Side-chain changes in a minibinder against a DUF1883 protein

The target was a DUF1883 domain-containing protein from Myxococcota.

Target sequence: MSDSVFKIECGPLSSVVVEMIGSAANVLVVDWNNLQNYRRGGTVRHLGGFYKQSPAVFRPGAGDWYVIVNSTGRTRASVSVRG

Starting binder sequence: MEKITKKERKELKKVFKALEKDYNKFQKARKKYPKLFEKNGLKTGKLNIQQSGAEFAYKNAKDKDDYEVGIKEFRDIGRYIRKFIRKIERLAKQ

Structure prediction before any mutation:
């Protein structure tokens, strides 16, 4: 079981690109409050869901965002912001 | 990719329903031991998200690869849930 968190900063038209190698994973994009909810076991509002393969692509809007990559196995991820 | 057969869809449903039963027990344990779940909040959060992902994977399964991934995922998550419940119950007895 693996879990990674990436902090990113987006403009209003930015795309978030998550590339993954390994097991299928949940890829979530959350704000800071929902990152804390994830860490304390509460209800999490998020973009994304379950992905068998990369890339996962999101357009969350301007702001600070956090990408959570959560897998039952081993998954290596990289996150980039475009635009 | 080849579509899931009727037999495979029945098996996928069976394994997913077993996972749902495990997750129901998880939620009952959470209501019974809320402070222990809070103290183990990160693991609780991870399992909540794994269940959410499993629900999506089940609802959207179409091909043989979806079947194979789903069977493995549902069984793995179920084992993690049962292990976590046992940990909580041991801690509750201390």

All structures and outcomes described here were computed, and none was measured in an experiment.

The variant with glutamine in place of the binder's Phe56 was predicted to gain affinity. This position lies in the third helix, where phenylalanine had only grazed the target's Phe50. Glutamine rested against the target's loop residues Gly49 and Phe50 and hydrogen-bonded to the backbone of Phe50. An exposed loop backbone offers polar groups that an amide can pair with, which probably explains the gain. This variant became the current lead.

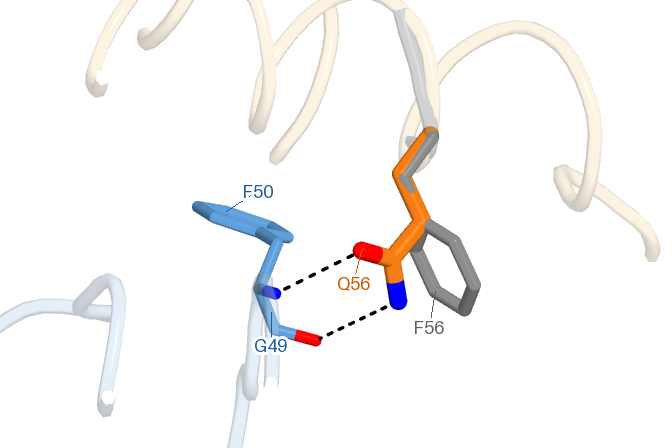
Glutamine in place of Phe56 beside the target's Gly49 and Phe50, with the old side chain gray, the new one orange and target residues blue. Each close-up shows one of several predicted models, with close polar atoms joined by dashes; the text counts only contacts that most of the models share.

Predicted binding fell with glutamine in place of Glu73, in the binder's fourth helix. Both side chains lay against the target's Phe50, but only glutamate hydrogen-bonded to the target's Thr72. A carboxylate is a stronger acceptor than an amide, and new contacts elsewhere with the target's Asn70 and Ser71 apparently did not compensate. Glu73 was retained.

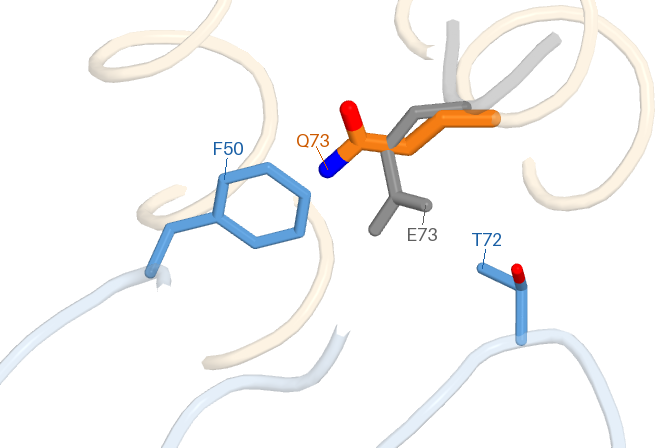
Glutamine in place of Glu73, with the target's Phe50 and Thr72.

With methionine in place of Gly45, in the third helix, the binder's modelled hold was much weaker. Glycine had made only marginal contact with the target's Tyr38 and Gly41. Methionine pressed against both and reached the target's Gly42 and Val44, but the binder's own Gly41 and Thr44 lost their backbone hydrogen bond and packing, respectively, with the target's Gly41. The long side chain seems to have wedged the surfaces apart, and it was dropped.

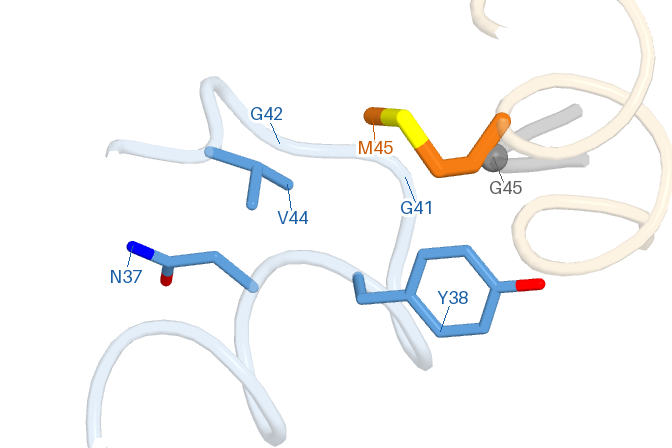
Methionine in place of Gly45, near the target's Tyr38, Gly41, Gly42 and Val44.

The variant with isoleucine in place of Leu42, in the same helix, was expected to keep about the same affinity. Like leucine, isoleucine lay against the target's Arg39 and shared a backbone hydrogen bond with it, although it gave up contact with the target's Tyr38. That contact appeared dispensable while the backbone pairing held. With nothing gained, the current lead kept leucine.

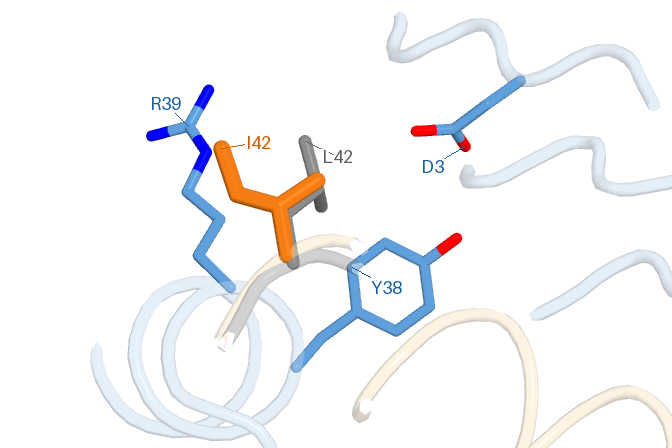
Isoleucine in place of Leu42, with the target's Tyr38 and Arg39.

Computed binding was greatly reduced with leucine in place of Ile49. In the middle of the third helix, isoleucine had nestled against the target's Asn26, Leu28 and Tyr38. The variant could not be placed on the target reliably, so its contacts were unknown. As the two residues are isomers, the site may depend on the shape of a side chain branched close to the backbone. Ile49 stayed.

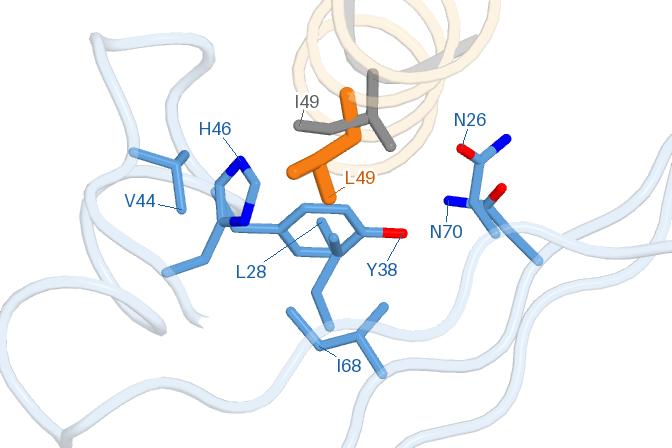
Leucine in place of Ile49, among target residues including Asn26, Leu28 and Tyr38.

With isoleucine in place of Lys46, also in the third helix, the binder's predicted hold was essentially unchanged. Lysine had touched the target's Met1 and Asp3 and formed a salt bridge with the latter. Isoleucine preserved the packing without the charge, suggesting that the salt bridge added little net benefit. The change was not adopted.

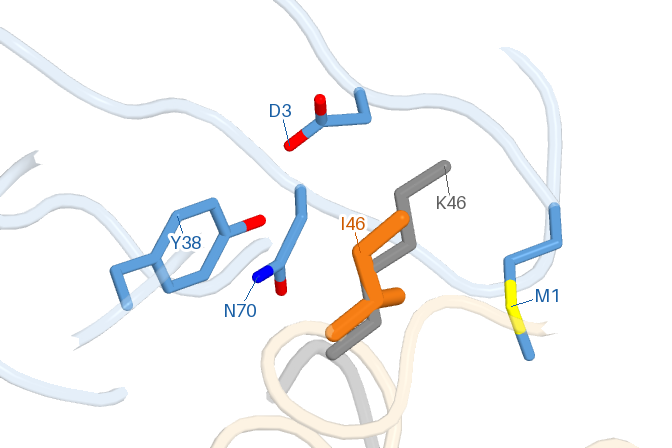
Isoleucine in place of Lys46, near the target's Met1 and Asp3.

The variant with glutamate in place of Asp65, early in the fourth helix, lost predicted affinity. Either acid formed a salt bridge with the target's Lys52, but in the variant the binder's Asp63 lost its own bridge to that lysine. The longer side chain may have disturbed the cluster of acids, a cost not offset by new contact between the binder's Ile49 and the target's Asn70. Aspartate was kept.

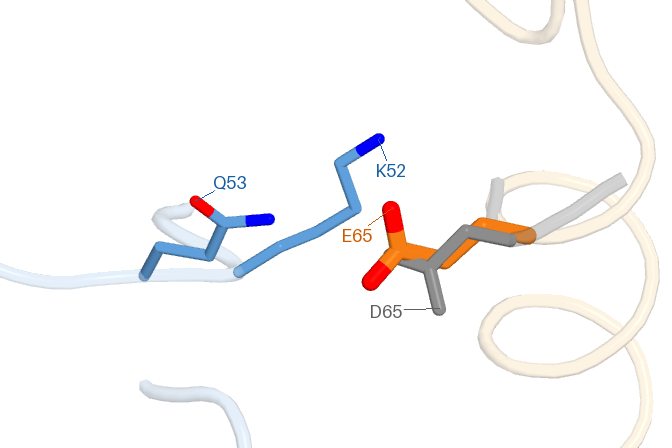
Glutamate in place of Asp65, with the target's Lys52 and Gln53.

Modelled binding dropped sharply with proline in place of Ala57. Alanine had sat against the target's Phe50, whereas the variant gave no trustworthy arrangement of the complex. Proline lacks the amide hydrogen needed for helical hydrogen bonding and may have distorted the third helix. The current lead stood.

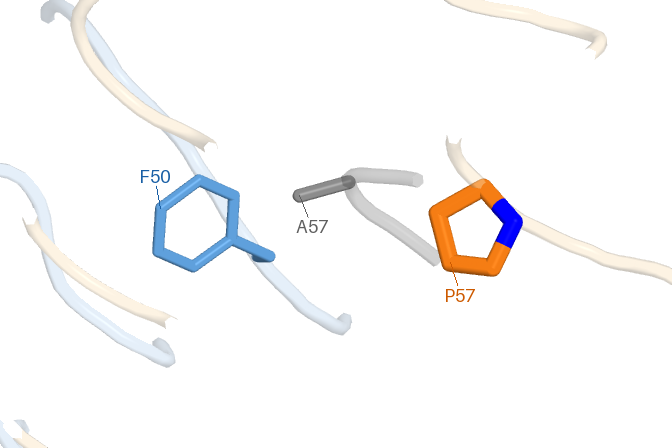
Proline in place of Ala57, overlaid on the earlier design's pose beside the target's Phe50.

With tyrosine in place of Val69, in the fourth helix, the binder's computed hold was far weaker. Valine had fitted against the target's Phe50 and Lys52; tyrosine kept Phe50 but exchanged Lys52 for the target's Ala24. The binder's Ile49 gained a backbone hydrogen bond to the target's Asn26, but its Asp65, Glu73 and Asp76 lost contacts with the target's Lys52, Phe50 and Thr72, respectively. Losses spread along the helix suggested that the large ring had displaced it. Valine remained.

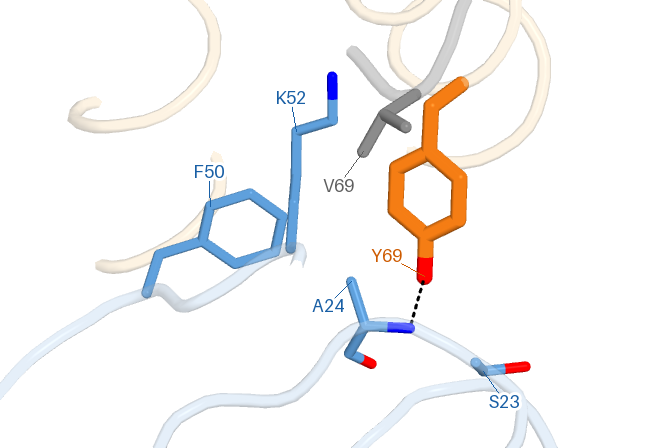
Tyrosine in place of Val69, with the target's Ala24, Phe50 and Lys52.

The variant with threonine in place of Gly53, in the third helix, was predicted to lose much affinity. Glycine had scarcely met the target's Asn26 and Phe50. Threonine hydrogen-bonded to Asn26 and touched the target's Gly49, but the binder's Gln50 lost its hydrogen bond to the target's Asn70, and Gln56 lost both its bond to the Phe50 backbone and its contact with Gly49. Glycine, which was retained, probably let the helix approach closely enough for these neighbours to engage.

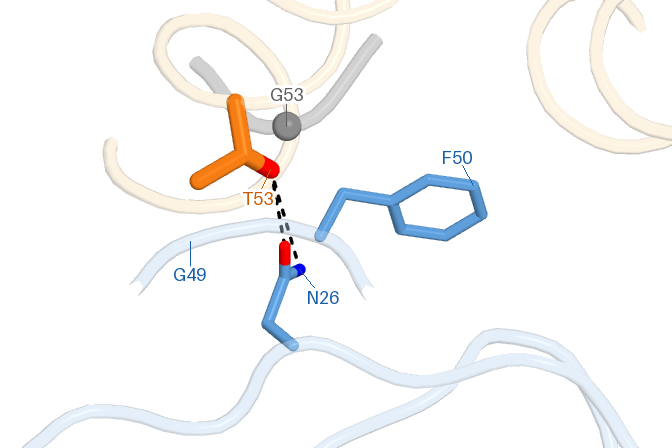
Threonine in place of Gly53, with the target's Asn26, Gly49 and Phe50.

Predicted binding was much reduced with arginine in place of Tyr80, in the fourth helix. Tyrosine had lain against the target's Met1 and Thr72 and hydrogen-bonded to the Thr72 backbone. No dependable binding geometry emerged for the variant. A flexible, charged chain presumably could not replace a flat ring with a fixed hydroxyl, and the change was discarded.

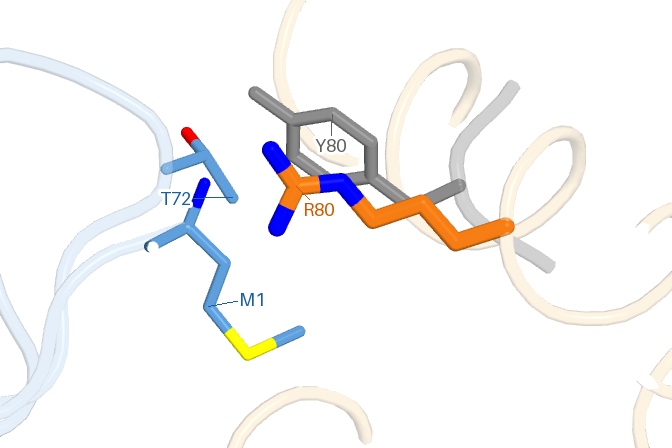
Arginine in place of Tyr80, with the target's Met1 and Thr72.

With asparagine in place of Leu47, the binder's expected hold was far weaker, and its position on the target became uncertain. This third-helix leucine had only brushed the target's Met1, so interface contacts did not explain the loss. It may have supported the binder's own fold, a role ill suited to a small polar residue that disfavors helices. Leucine was kept.

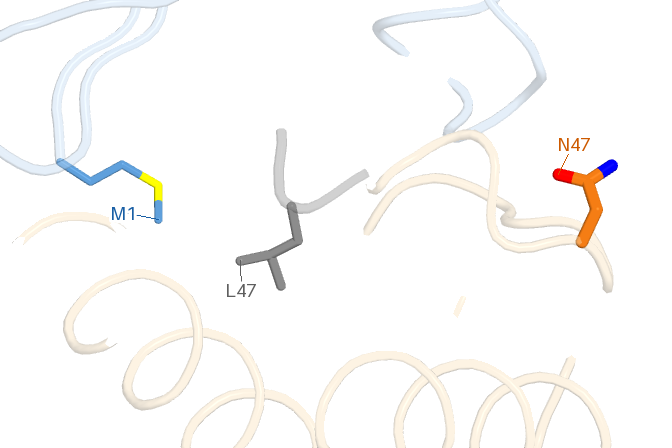
Asparagine in place of Leu47, overlaid on the earlier design's pose near the target's Met1.

The variant with isoleucine in place of Arg30, in the first helix, lost computed affinity. Arginine had made slight contact with the target's Gly41, and isoleucine made no consistent contact. The binder's residue 46 gained contacts with the target's Tyr38 and Asn70, but its Gly41 and Leu42 lost their backbone hydrogen bonds to the target's Gly41 and Arg39, and Leu42 parted from Tyr38. Arginine may have steadied this edge of the interface, and it stayed.

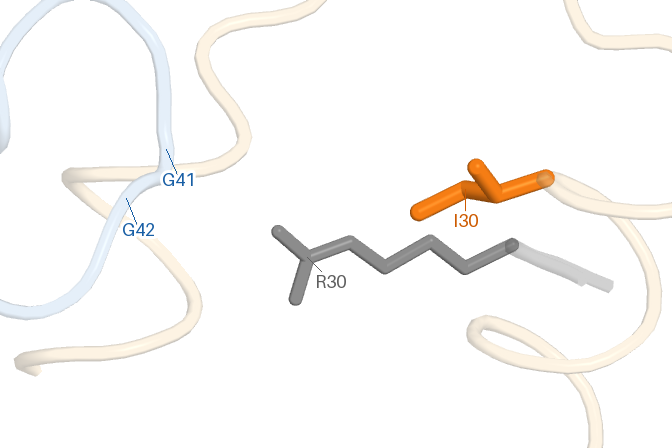
Isoleucine in place of Arg30, with the target's Gly41 and Gly42.

Modelled binding fell steeply with phenylalanine in place of Leu42. The ring hardly reached the target's Arg39, and leucine's backbone hydrogen bond to that residue and packing against the target's Tyr38 were gone. So was the backbone bond between Gly41 of the binder and Gly41 of the target. Since isoleucine had been tolerated, the ring was probably too bulky to let the backbones meet. It was not carried forward.

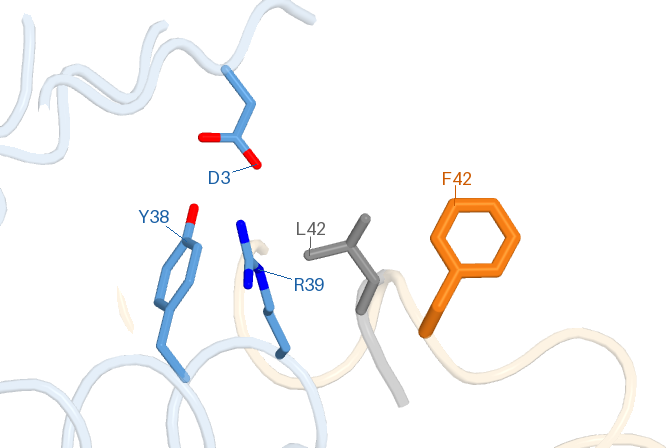
Phenylalanine in place of Leu42, with the target's Tyr38 and Arg39.

With phenylalanine in place of Gln50, in the third helix, the binder's predicted hold was much weaker. Glutamine had touched the target's Met1 and Asn70 and hydrogen-bonded to Asn70. The variant had no well-defined placement, plausibly because a bulky ring could not supply that bond. The current lead was unaltered.

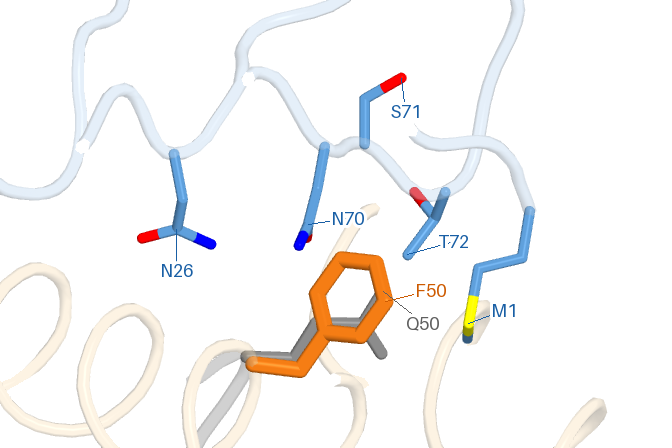
Phenylalanine in place of Gln50, near the target's Met1, Asn70 and Thr72.

The variant with glutamate in place of Asp76, in the fourth helix, was computed to have similar affinity. Both acids simply rested against the target's Thr72, so their length appeared to matter little. Aspartate remained.

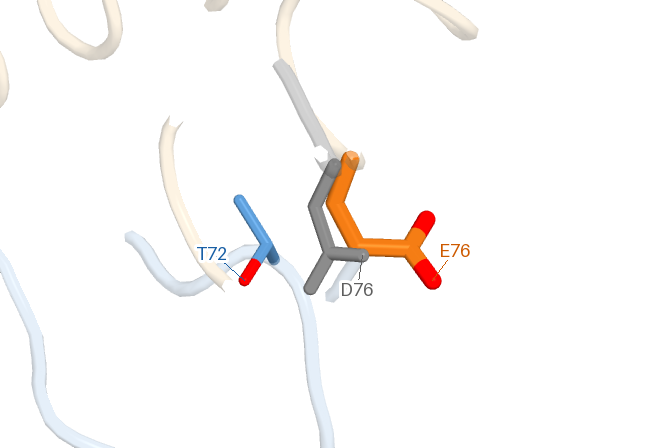
Glutamate in place of Asp76, beside the target's Thr72.

Predicted binding improved with glutamine in place of Lys46. Glutamine maintained contact with the target's Met1 and Asp3, replaced the salt bridge to Asp3 with a hydrogen bond and also reached the target's Tyr38, although the binder's Gln50 lost touch with Met1. Given that isoleucine had merely matched lysine, the advantage probably came from combining a polar bond with broader packing. This variant, carrying Gln46 and Gln56, became the current lead.

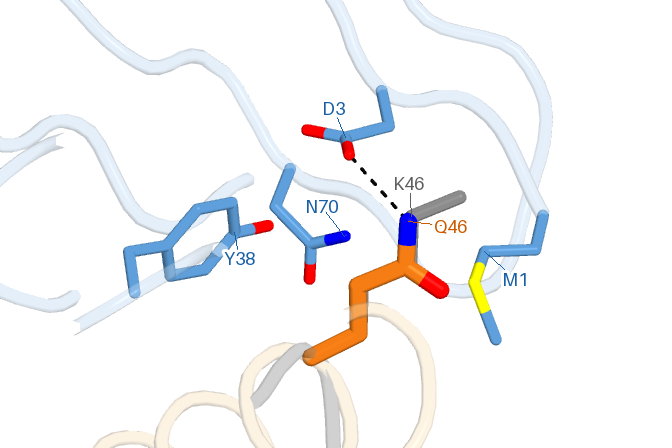
Glutamine in place of Lys46, with the target's Met1, Asp3 and Tyr38.

With aspartate in place of Gln50, the binder's modelled hold was far weaker. Glutamine in the current lead had hydrogen-bonded to the target's Asn70 and lain against its Thr72, while the variant yielded no credible pose. Aspartate is shorter and charged, and together with the phenylalanine result this pointed to a need for glutamine's reach and neutral amide. Gln50 was retained.

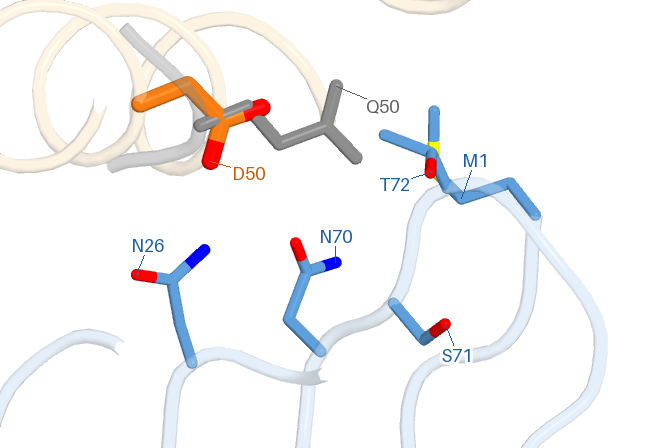
Aspartate in place of Gln50, overlaid on the earlier design's pose near the target's Asn70 and Thr72.

The variant with serine in place of Gly45 was predicted to keep roughly the same affinity. Where glycine had made little contact, serine touched the target's Tyr38 and hydrogen-bonded to the backbone of the target's Tyr38 and Gly41. Unlike methionine, it seemed small enough to fit, though the contacts did not explain why the new bonds brought no gain. Glycine was kept.

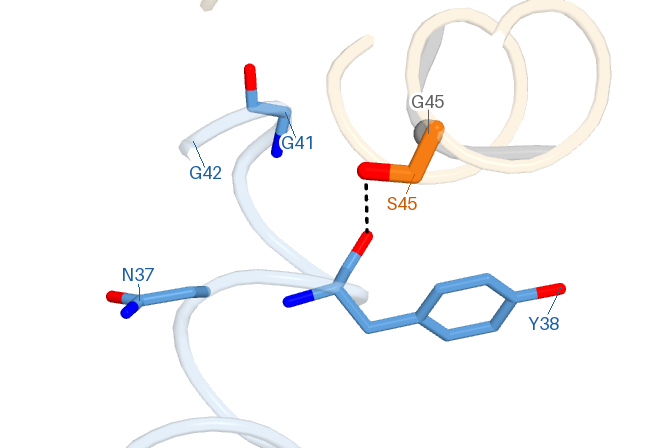
Serine in place of Gly45, near the target's Tyr38 and Gly41.

The best design overall had glutamine in place of both Lys46 and Phe56. Its interface was modelled with confidence, and its predicted binding was far better than that of the starting binder.

Final binder sequence: MEKITKKERKELKKVFKALEKDYNKFQKARKKYPKLFEKNGLKTGQLNIQQSGAEQAYKNAKDKDDYEVGIKEFRDIGRYIRKFIRKIERLAKQ

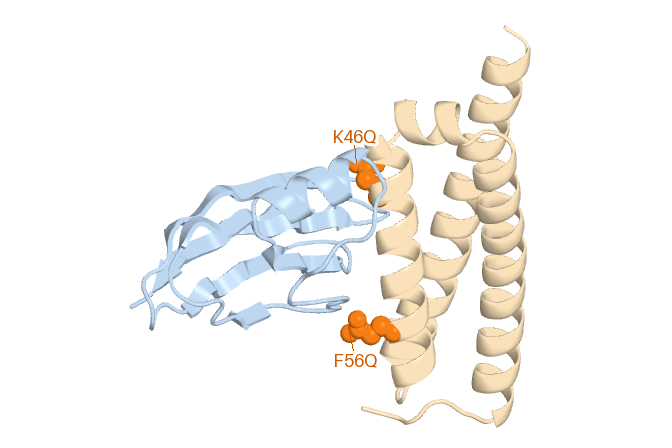
The whole final complex, with the target pale blue, the binder pale orange and the side chains that differ from the start as orange spheres.

Against this target, the predictions favored close shape matching and well-placed polar groups on the binder's third and fourth helices. The target's Asn26, Leu28 and Tyr38 called for isoleucine at binder position 49, and its Met1 and Thr72 for tyrosine at 80. Glutamines at binder positions 46, 50 and 56 served the target's Asp3, Asn70 and Phe50 backbone, respectively. The target's Phe50 also suited the binder's compact Ala57 and Val69, its Thr72 the binder's Glu73, and its Lys52 the binder's cluster of aspartates. Backbone pairing with the target's Arg39 and Gly41 was best preserved with leucine or isoleucine at binder position 42, glycine or serine at 45, and arginine at 30.

The predictions disfavored added bulk at binder positions 42, 45, 53 and 69, even where it created new contacts, as well as phenylalanine or aspartate at 50, proline at 57 and a small polar residue in place of Leu47.